Client: The target is 50S ribosomal protein L18a from a Candidatus Lokiarchaeota archaeon: MPKSEVKVFRVSGEYMKNFQKHVFSKEKRALKEEDAVEDVISEITSIGLLRRKVKITEVKELSKKEITDLFIMQLIEDQ

The starting nanobody, numbered sequentially along its chain, is: QVQLQESGGGLVQAGGSLRLSCAASERLSSISIAGWFRQGPGKEREFAAAIIISTGSTYYADSVKGRFTISRDNDKNTVYLQMNSLKPDDTAVYYCAAKKGNDGHYSLAGNAFNYWGQGTQVTVSS

Folding the sequences together gives this model.
């Protein structure tokens, strides 16, 4: 198995639902940026939104200090 | 019960700047998203800016994008709105608003915010 490091990405964006603008900022563990983005889009579309309705506005690879998701923080500390 | 108190409003000439502050009665970490709304004379209250407290991600109405900057200072339990290049159309009562909860998705509609300040008047003269 190649020695690829699991990274943490923050995926931020917006969508319209029920005529209201919604915003999100989610953190995902992934090997590549595009995998993190796909994970977030799949999560959002599982609530009934079409993929084309989701606008990704920022994707950022995070250092350990920048991570805010408590579940991810615990996973990193256990390693 | 989060209490919010705005300050920093006043009279300013067009092209000028003001910084609004919103002091929270609790640590900001208990708030998921904070924002600023404004209501001009004879107009409905409208969204201006928001910040997701945990990540620092910011969102702006098109009418203020590039001129206004929302920020927070966790040590002071305060959210700020830096307003630059002010125009007469920016004249309004500015309200700080906040929501608790951690569902990861946030409506920017006013009715999605649970806590509100009393407002501070900003008047931009020509």
């Amino acid at each position: 198995m190649p020695k690829s490091e699991v990274k943490v990405f923050r995926v931020s964006g917006e969508y319209m639902k029920n005529f209201q603008k919604h915003v999100f900022s989610k953190e995902k563990r992934a090997l590549k940026e595009e995998d993190a983005v796909e994970d977030v889009i799949s999560e959002i579309t599982s609530i009934g939104l079409l993929r084309r309705k989701v606008k990704i506005t920022e994707v950022k690879e995070l250092s350990k200090k920048e991570i805010t998701d408590l579940f991810i923080m615990q996973l990193i500390e256990d390693q | 019960q989060v209490q919010l108190q705005e300050s920093g409003g006043g009279l300013v000439q067009a092209g000028g700047s003001l910084r609004l502050s919103c002091a929270a009665s609790e640590r900001l970490s208990s708030i998921s998203i904070a924002g600023w709304f404004r209501q001009g004379p004879g107009k409905e209250r409208e969204f201006a800016a928001a910040i997701i407290i945990s990540t620092g991600s910011t969102y702006y109405a098109d009418s203020v994008k590039g001129r206004f900057t929302i920020s927070r200072d966790n040590d002071k339990n305060t959210v700020y709105l830096q307003m630059n290049s002010l125009k007469p159309d920016d004249t309004a009562v500015y309200y700080c608003a906040a929501k608790k909860g951690n569902d990861g998705h946030y409506s920017l509609a006013g009715n999605a915010f649970n806590y509100w300040g009393q407002g501070t008047q900003v008047t931009v003269s020509s």

Where does it sit?

Consultant: Mainly along the target's strand from Q20 to E27, with nearby R10, Y15 and helix residue I44. The binder's CDR3 pairs backbone to backbone with that strand, while CDR2 lies against target V23, F24, S25 and R10. All structures and binding effects here are computed, and confirming them would take experiments.

Client: What does Y106N/S107I do in CDR3?

Consultant: The modelled interface deteriorates sharply, leaving no reliable placement for the binder. Originally, binder Y106 pairs with the backbone of target V23, and binder S107 hydrogen-bonds to target Q20 and rests against H22. Isoleucine cannot make that side-chain bond, though either edit could be responsible.

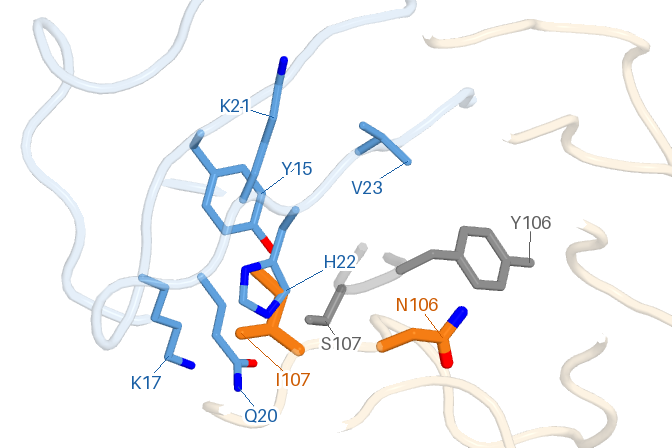
Y106N/S107I laid onto the earlier pose near target Q20, H22 and V23, with old side chains gray, new ones orange and target residues blue. In every panel, a dashed line is a polar contact in that particular model; only those that persist from model to model count as bonds in the text.

Client: And S57E, in CDR2?

Consultant: The modelled interface holds level, so the start remains the running best. Glutamate keeps serine's hydrogen bond to target S25 and adds one to S12, but approaches the like-charged E58. CDR3 gains backbone bonds to target S25 and K26, while binder I52 leaves target F24 and binder T55 loses its hydrogen bonds. Gains and losses seem to cancel.

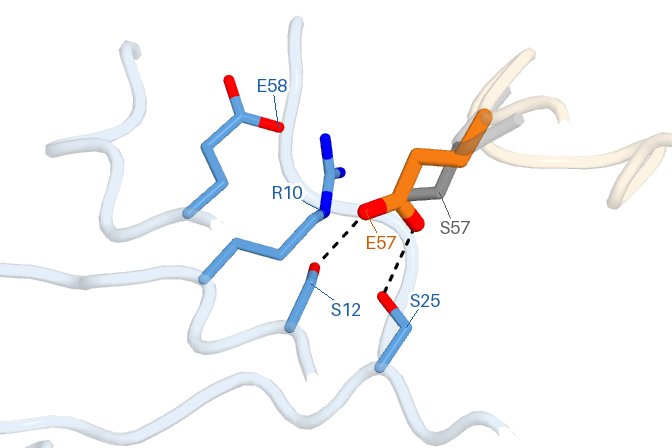
S57E with target R10, S12, S25 and E58.

Client: How about S54G/G104H/A109P?

Consultant: The modelled interface deteriorates badly, and the binder's position becomes uncertain. Binder S54 only grazes target T68, G104 skims the target strand, and A109 leans on target Q20. Histidine may crowd the strand, or proline may distort CDR3, but this variant cannot separate them.

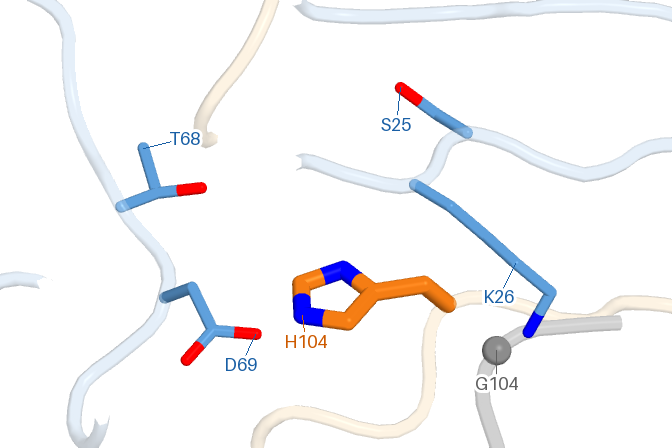
G104H near target S25, K26 and T68.

Client: What follows from T55S/S57R?

Consultant: A large deterioration of the modelled interface, with no dependable pose. Binder T55 contacts target R10 and S25, and binder S57 also bonds to S25. Serine gives up threonine's methyl group, while arginine brings a long, positive side chain near target R10. Either could unsettle CDR2.

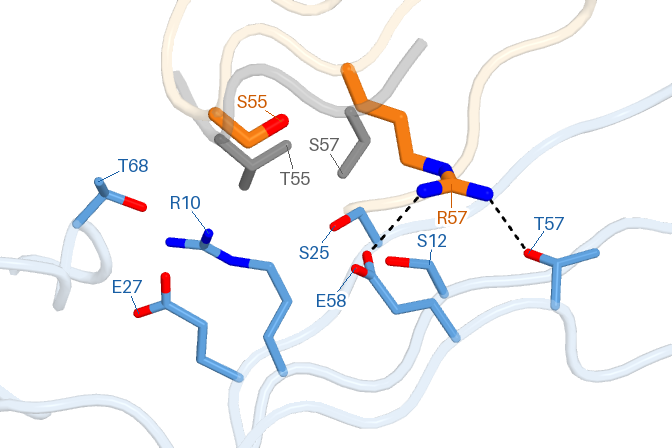
T55S/S57R with target R10, S12, S25 and E58.

Client: What about S54D/Y106R?

Consultant: The modelled interface deteriorates so far that no pose is trustworthy. Binder Y106 bonds to target V23 through its backbone, which arginine could also do, but its ring may support the loop. Aspartate also adds negative charge beside the slight contact with target T68. The cause stays open.

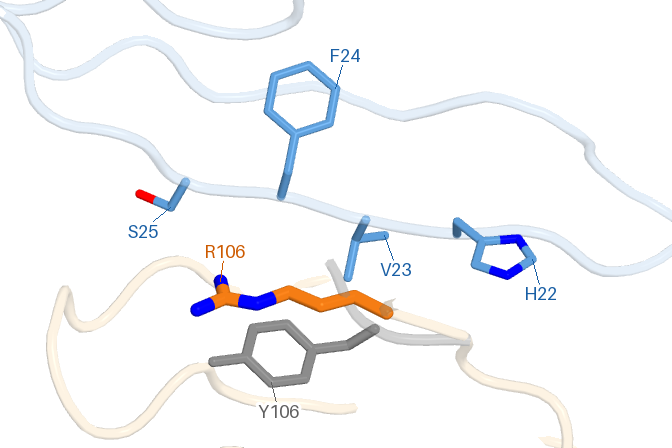
Y106R laid onto the earlier pose beside target H22, V23 and F24.

Client: And Y59M/Y106F/S107W?

Consultant: The modelled interface deteriorates severely, without a settled pose. In the running best, binder Y59 touches target V23 and hydrogen-bonds to the F24 backbone, and methionine lacks its hydroxyl. Phenylalanine removes another hydroxyl at 106, and tryptophan may be too bulky for serine's place by target Q20 and H22.

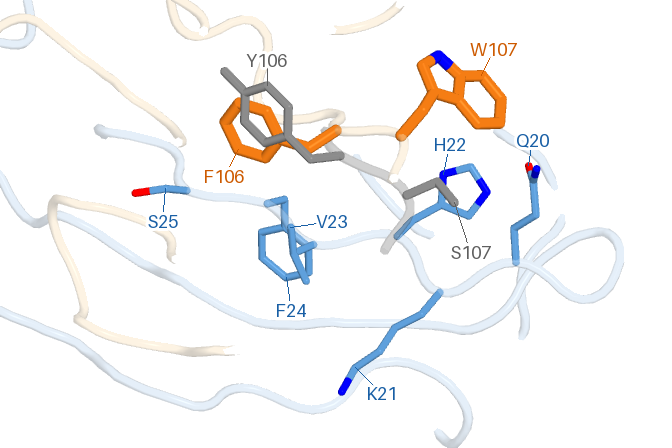
Y106F/S107W along target Q20 to S25.

Client: What does I33L do in CDR1?

Consultant: The modelled interface is essentially unchanged, and the edit is not kept. Binder I33 just brushes target V23, and leucine makes no lasting contact, so that touch appears dispensable.

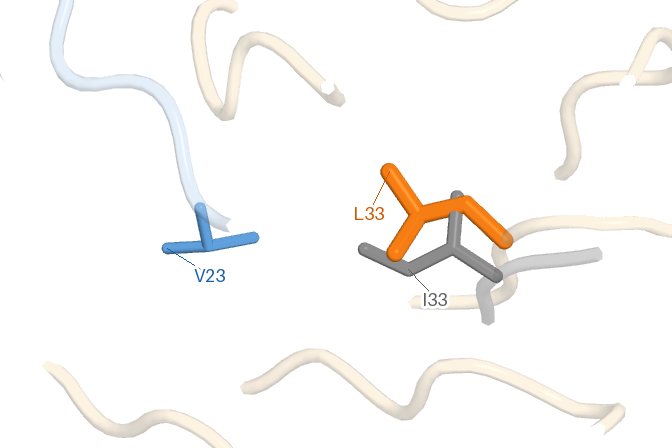
I33L near target V23.

Client: And I52N, in CDR2?

Consultant: With this one edit the modelled interface deteriorates drastically, and no clear pose remains. Binder I52 lies against target F24, a nonpolar contact poorly suited to asparagine. Yet S57E loses that contact without overall harm, so isoleucine may also help shape the binder's own surface.

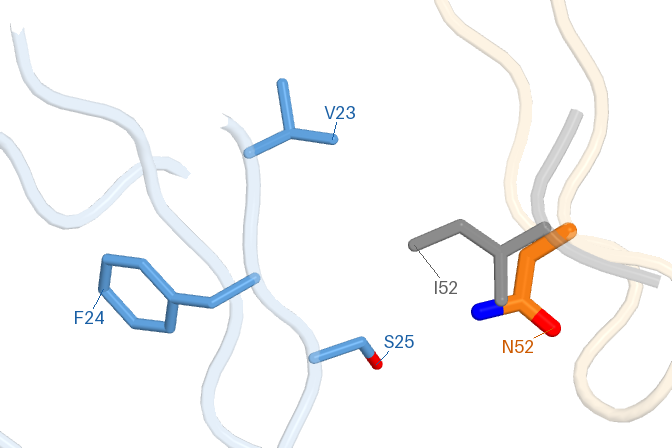
I52N beside target V23, F24 and S25.

Client: How does S54A/Y106L/S107T fare?

Consultant: The modelled interface deteriorates heavily, and the binder cannot be placed with confidence. Alanine alters only a marginal contact with target T68. Leucine removes the aromatic ring by target V23, and threonine keeps a hydroxyl for Q20 but branches close to the backbone. The CDR3 edits are plausible causes, though neither is isolated.

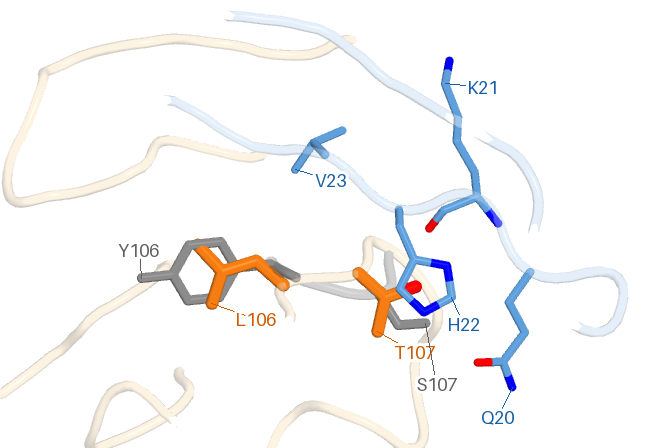
Y106L/S107T laid onto the earlier pose by target Q20, H22 and V23.

Client: What about S54R/S57E/H105L?

Consultant: The modelled interface improves, and this variant becomes the running best. Where binder S54 hardly reached the target, arginine forms a salt bridge with E27 and lies against T68, hydrogen-bonding to it. Binder L105 gives up histidine's bond to target Y15, keeps contact with K26 and I44, and adds F24. E57 repeats its earlier pattern, including the new CDR3 backbone bonds. Since S57E alone is neutral, the gain probably involves R54, L105 or both.

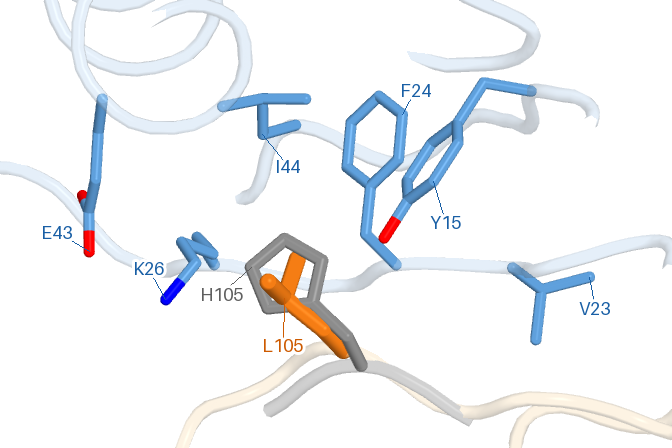
H105L among target Y15, F24, K26 and I44.

Client: From there, what does T55E/Y59E/A109N do?

Consultant: The modelled interface deteriorates steeply, with no credible pose. Binder T55, Y59 and A109 rest on target R10, V23 and Q20 respectively. Glutamate at 55 might seem to suit R10, but these edits also put a charge against nonpolar V23 and add acids to a loop already near target E58.

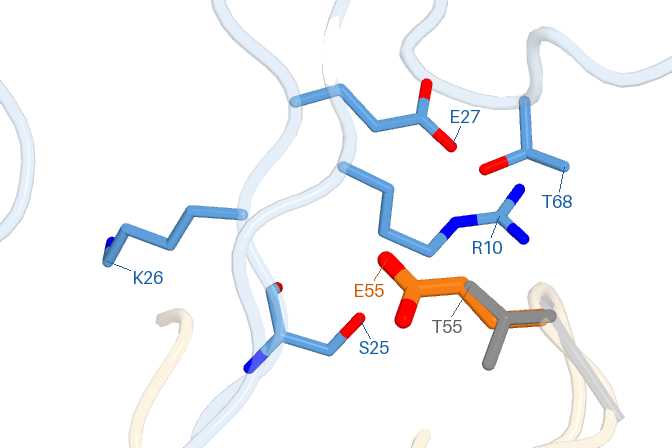
T55E laid onto the earlier pose near target R10, S25 and E27.

Client: And R54L/Y59F/L105H?

Consultant: The modelled interface deteriorates, though the binder keeps a defined pose. Binder L54 still touches target T68 but loses the hydrogen bond and the E27 salt bridge. F59 maintains contact with target V23, and H105 hydrogen-bonds to target Y15 and K26. With those two positions still engaged, losing arginine is the likeliest explanation, although it is an inference.

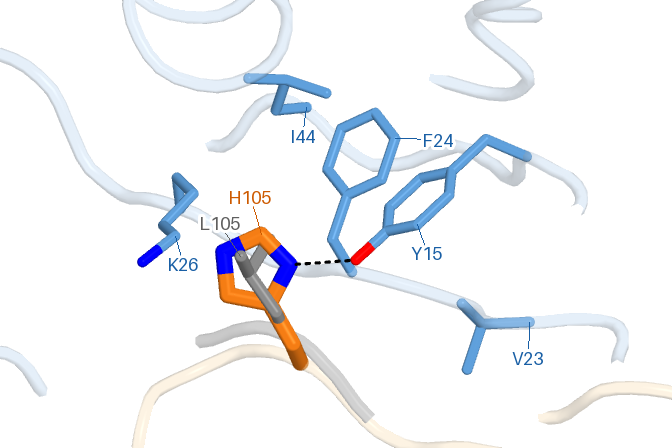
L105H with target Y15, F24, K26 and I44.

Client: What happens with R54K/L105R/N111D?

Consultant: The modelled interface deteriorates greatly, and the pose is unresolved. Lysine keeps the charge facing target E27 but has fewer hydrogen-bonding options. Arginine at 105 puts positive charge where leucine meets target K26 and nonpolar F24 and I44. Aspartate removes the amide of binder N111, which bonds to target Q20. Any of these could contribute.

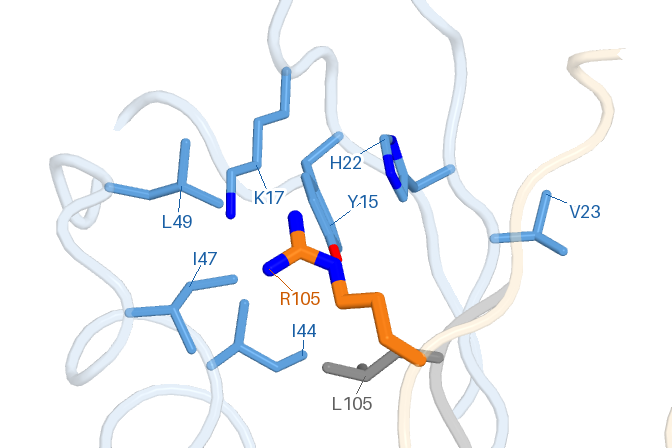
L105R laid onto the earlier pose near target Y15, V23 and I44.

Client: And E57Q/G104R/S107G?

Consultant: Deterioration of the modelled interface is severe, leaving no reliable pose. Glutamine should ease repulsion from target E58. However, binder G104 now pairs with the backbone of target S25, where arginine may not fit, and glycine at 107 has no side chain for target Q20 or H22.

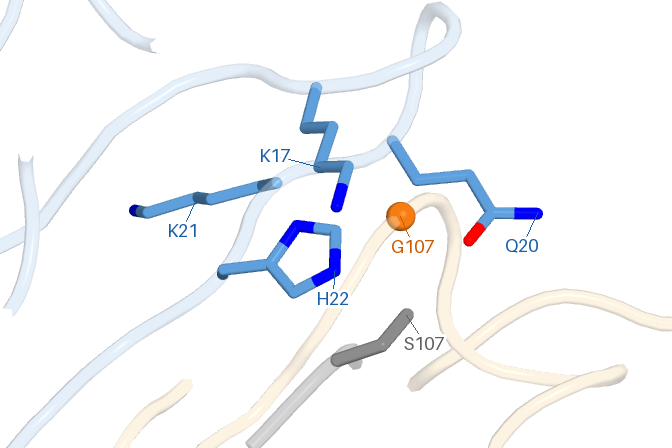
S107G laid onto the earlier pose by target Q20, K21 and H22.

Client: How about I52T/Y106F?

Consultant: The modelled interface deteriorates by a wide margin, and placement is uncertain. Binder I52 now only grazes target S25, while Y106 lies against target V23 and pairs with its backbone. Phenylalanine could preserve both interactions, so the contacts explain little. The I52N result makes a polar residue at 52 suspect, without clearing Y106F.

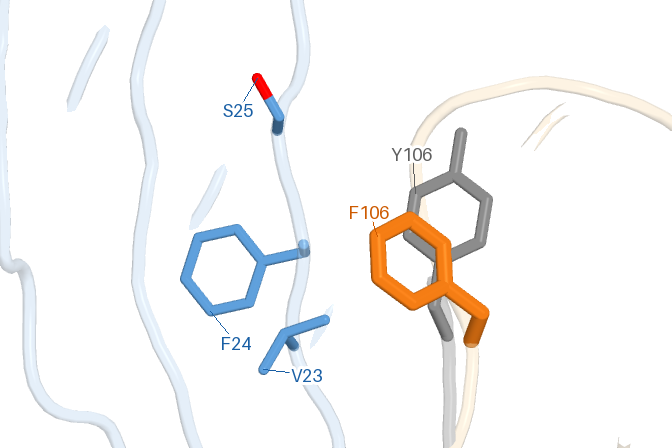
Y106F beside target V23, F24 and S25.

Client: What does R54K/Y106R/S107T give?

Consultant: A far poorer modelled interface, with no stable placement. The edits alter the binder's link to target E27 and T68, its ring against V23, and its hydroxyl at Q20. Each appears in an earlier variant that also deteriorates, always in company, so individual effects remain unknown.

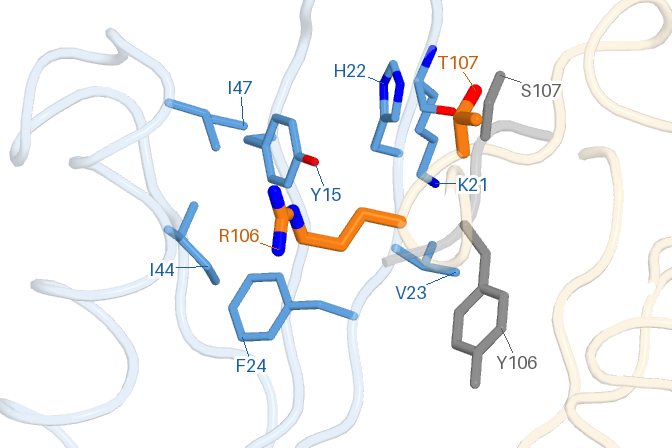
Y106R/S107T laid onto the earlier pose near target K21, H22 and V23.

Client: And S107N?

Consultant: The modelled interface improves, making this the running best. Asparagine keeps serine's hydrogen bond to target Q20 and its contact with H22, and also rests against Q20. The gain belongs to this edit alone, probably because a slightly longer polar side chain fills the space while still bonding.

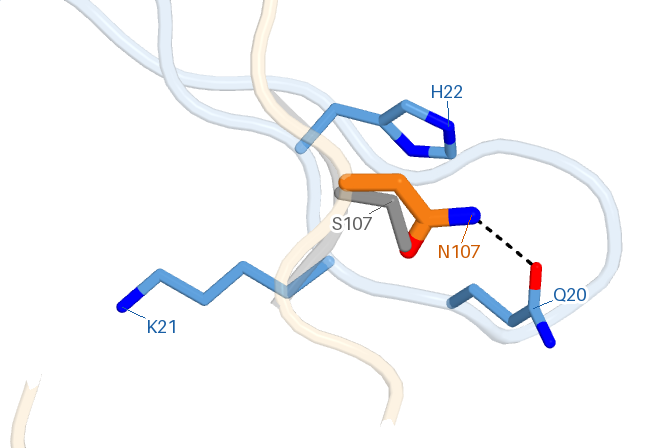
S107N with target Q20, K21 and H22.

Client: What about K99E/N102D in CDR3?

Consultant: The modelled interface improves, and both edits are carried forward. Neither position contacts the target consistently, before or after. Elsewhere, binder R54 bonds to the backbone of target S25, shifts its T68 bond from backbone to side chain, and engages E27 in a salt bridge. Added negative charge might complement the target's basic residues or adjust the loop, but direct contacts don't explain the result.

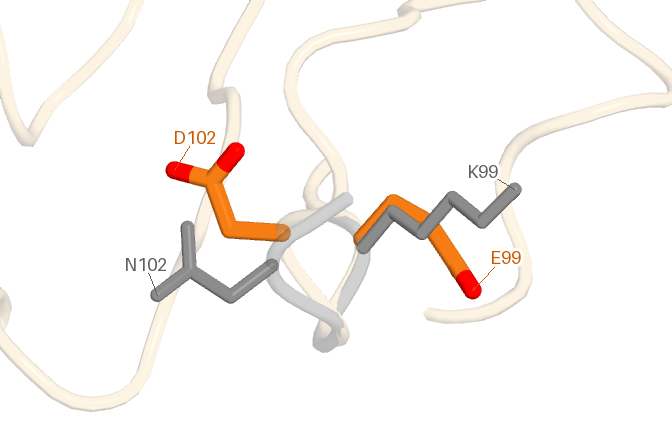
K99E/N102D, with no target residue close enough to be drawn.

Client: Which design is best overall?

Consultant: That last variant, carrying S54R/S57E/K99E/N102D/H105L/S107N. Its modelled interface is far better than the start's, and its pose is predicted with confidence. The sequence is: QVQLQESGGGLVQAGGSLRLSCAASERLSSISIAGWFRQGPGKEREFAAAIIIRTGETYYADSVKGRFTISRDNDKNTVYLQMNSLKPDDTAVYYCAAEKGDDGLYNLAGNAFNYWGQGTQVTVSS

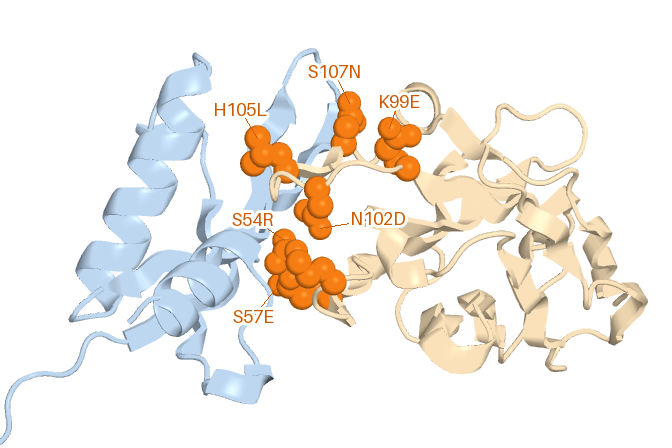
The final complex, with the target pale blue, the binder pale orange and side chains that differ from the start as orange spheres.

Client: So what does this target want from a binder?

Consultant: The predictions favor a CDR3 that runs along the target strand, with binder D103, G104, Y106 and L108 bonding through their backbones to target K26, S25, V23 and K21. Around that pairing, they favor asparagine at binder 107 for target Q20 and H22, supported by A109 and N111. Binder 105 meets target K26 and I44 with leucine, though histidine also fits. Acidic residues at binder 99 and 102 help as a pair.

In CDR2, the predictions favor arginine at 54 to reach target E27 and T68, isoleucine at 52, threonine at 55 against R10, and an aromatic ring at 59 against V23. Serine and glutamate both serve at 57.

The clearest thing to avoid is asparagine at binder 52. The predictions also caution against replacing Y106, enlarging G104, or putting bulky or nonpolar residues at 107, though those warnings come only from combined edits.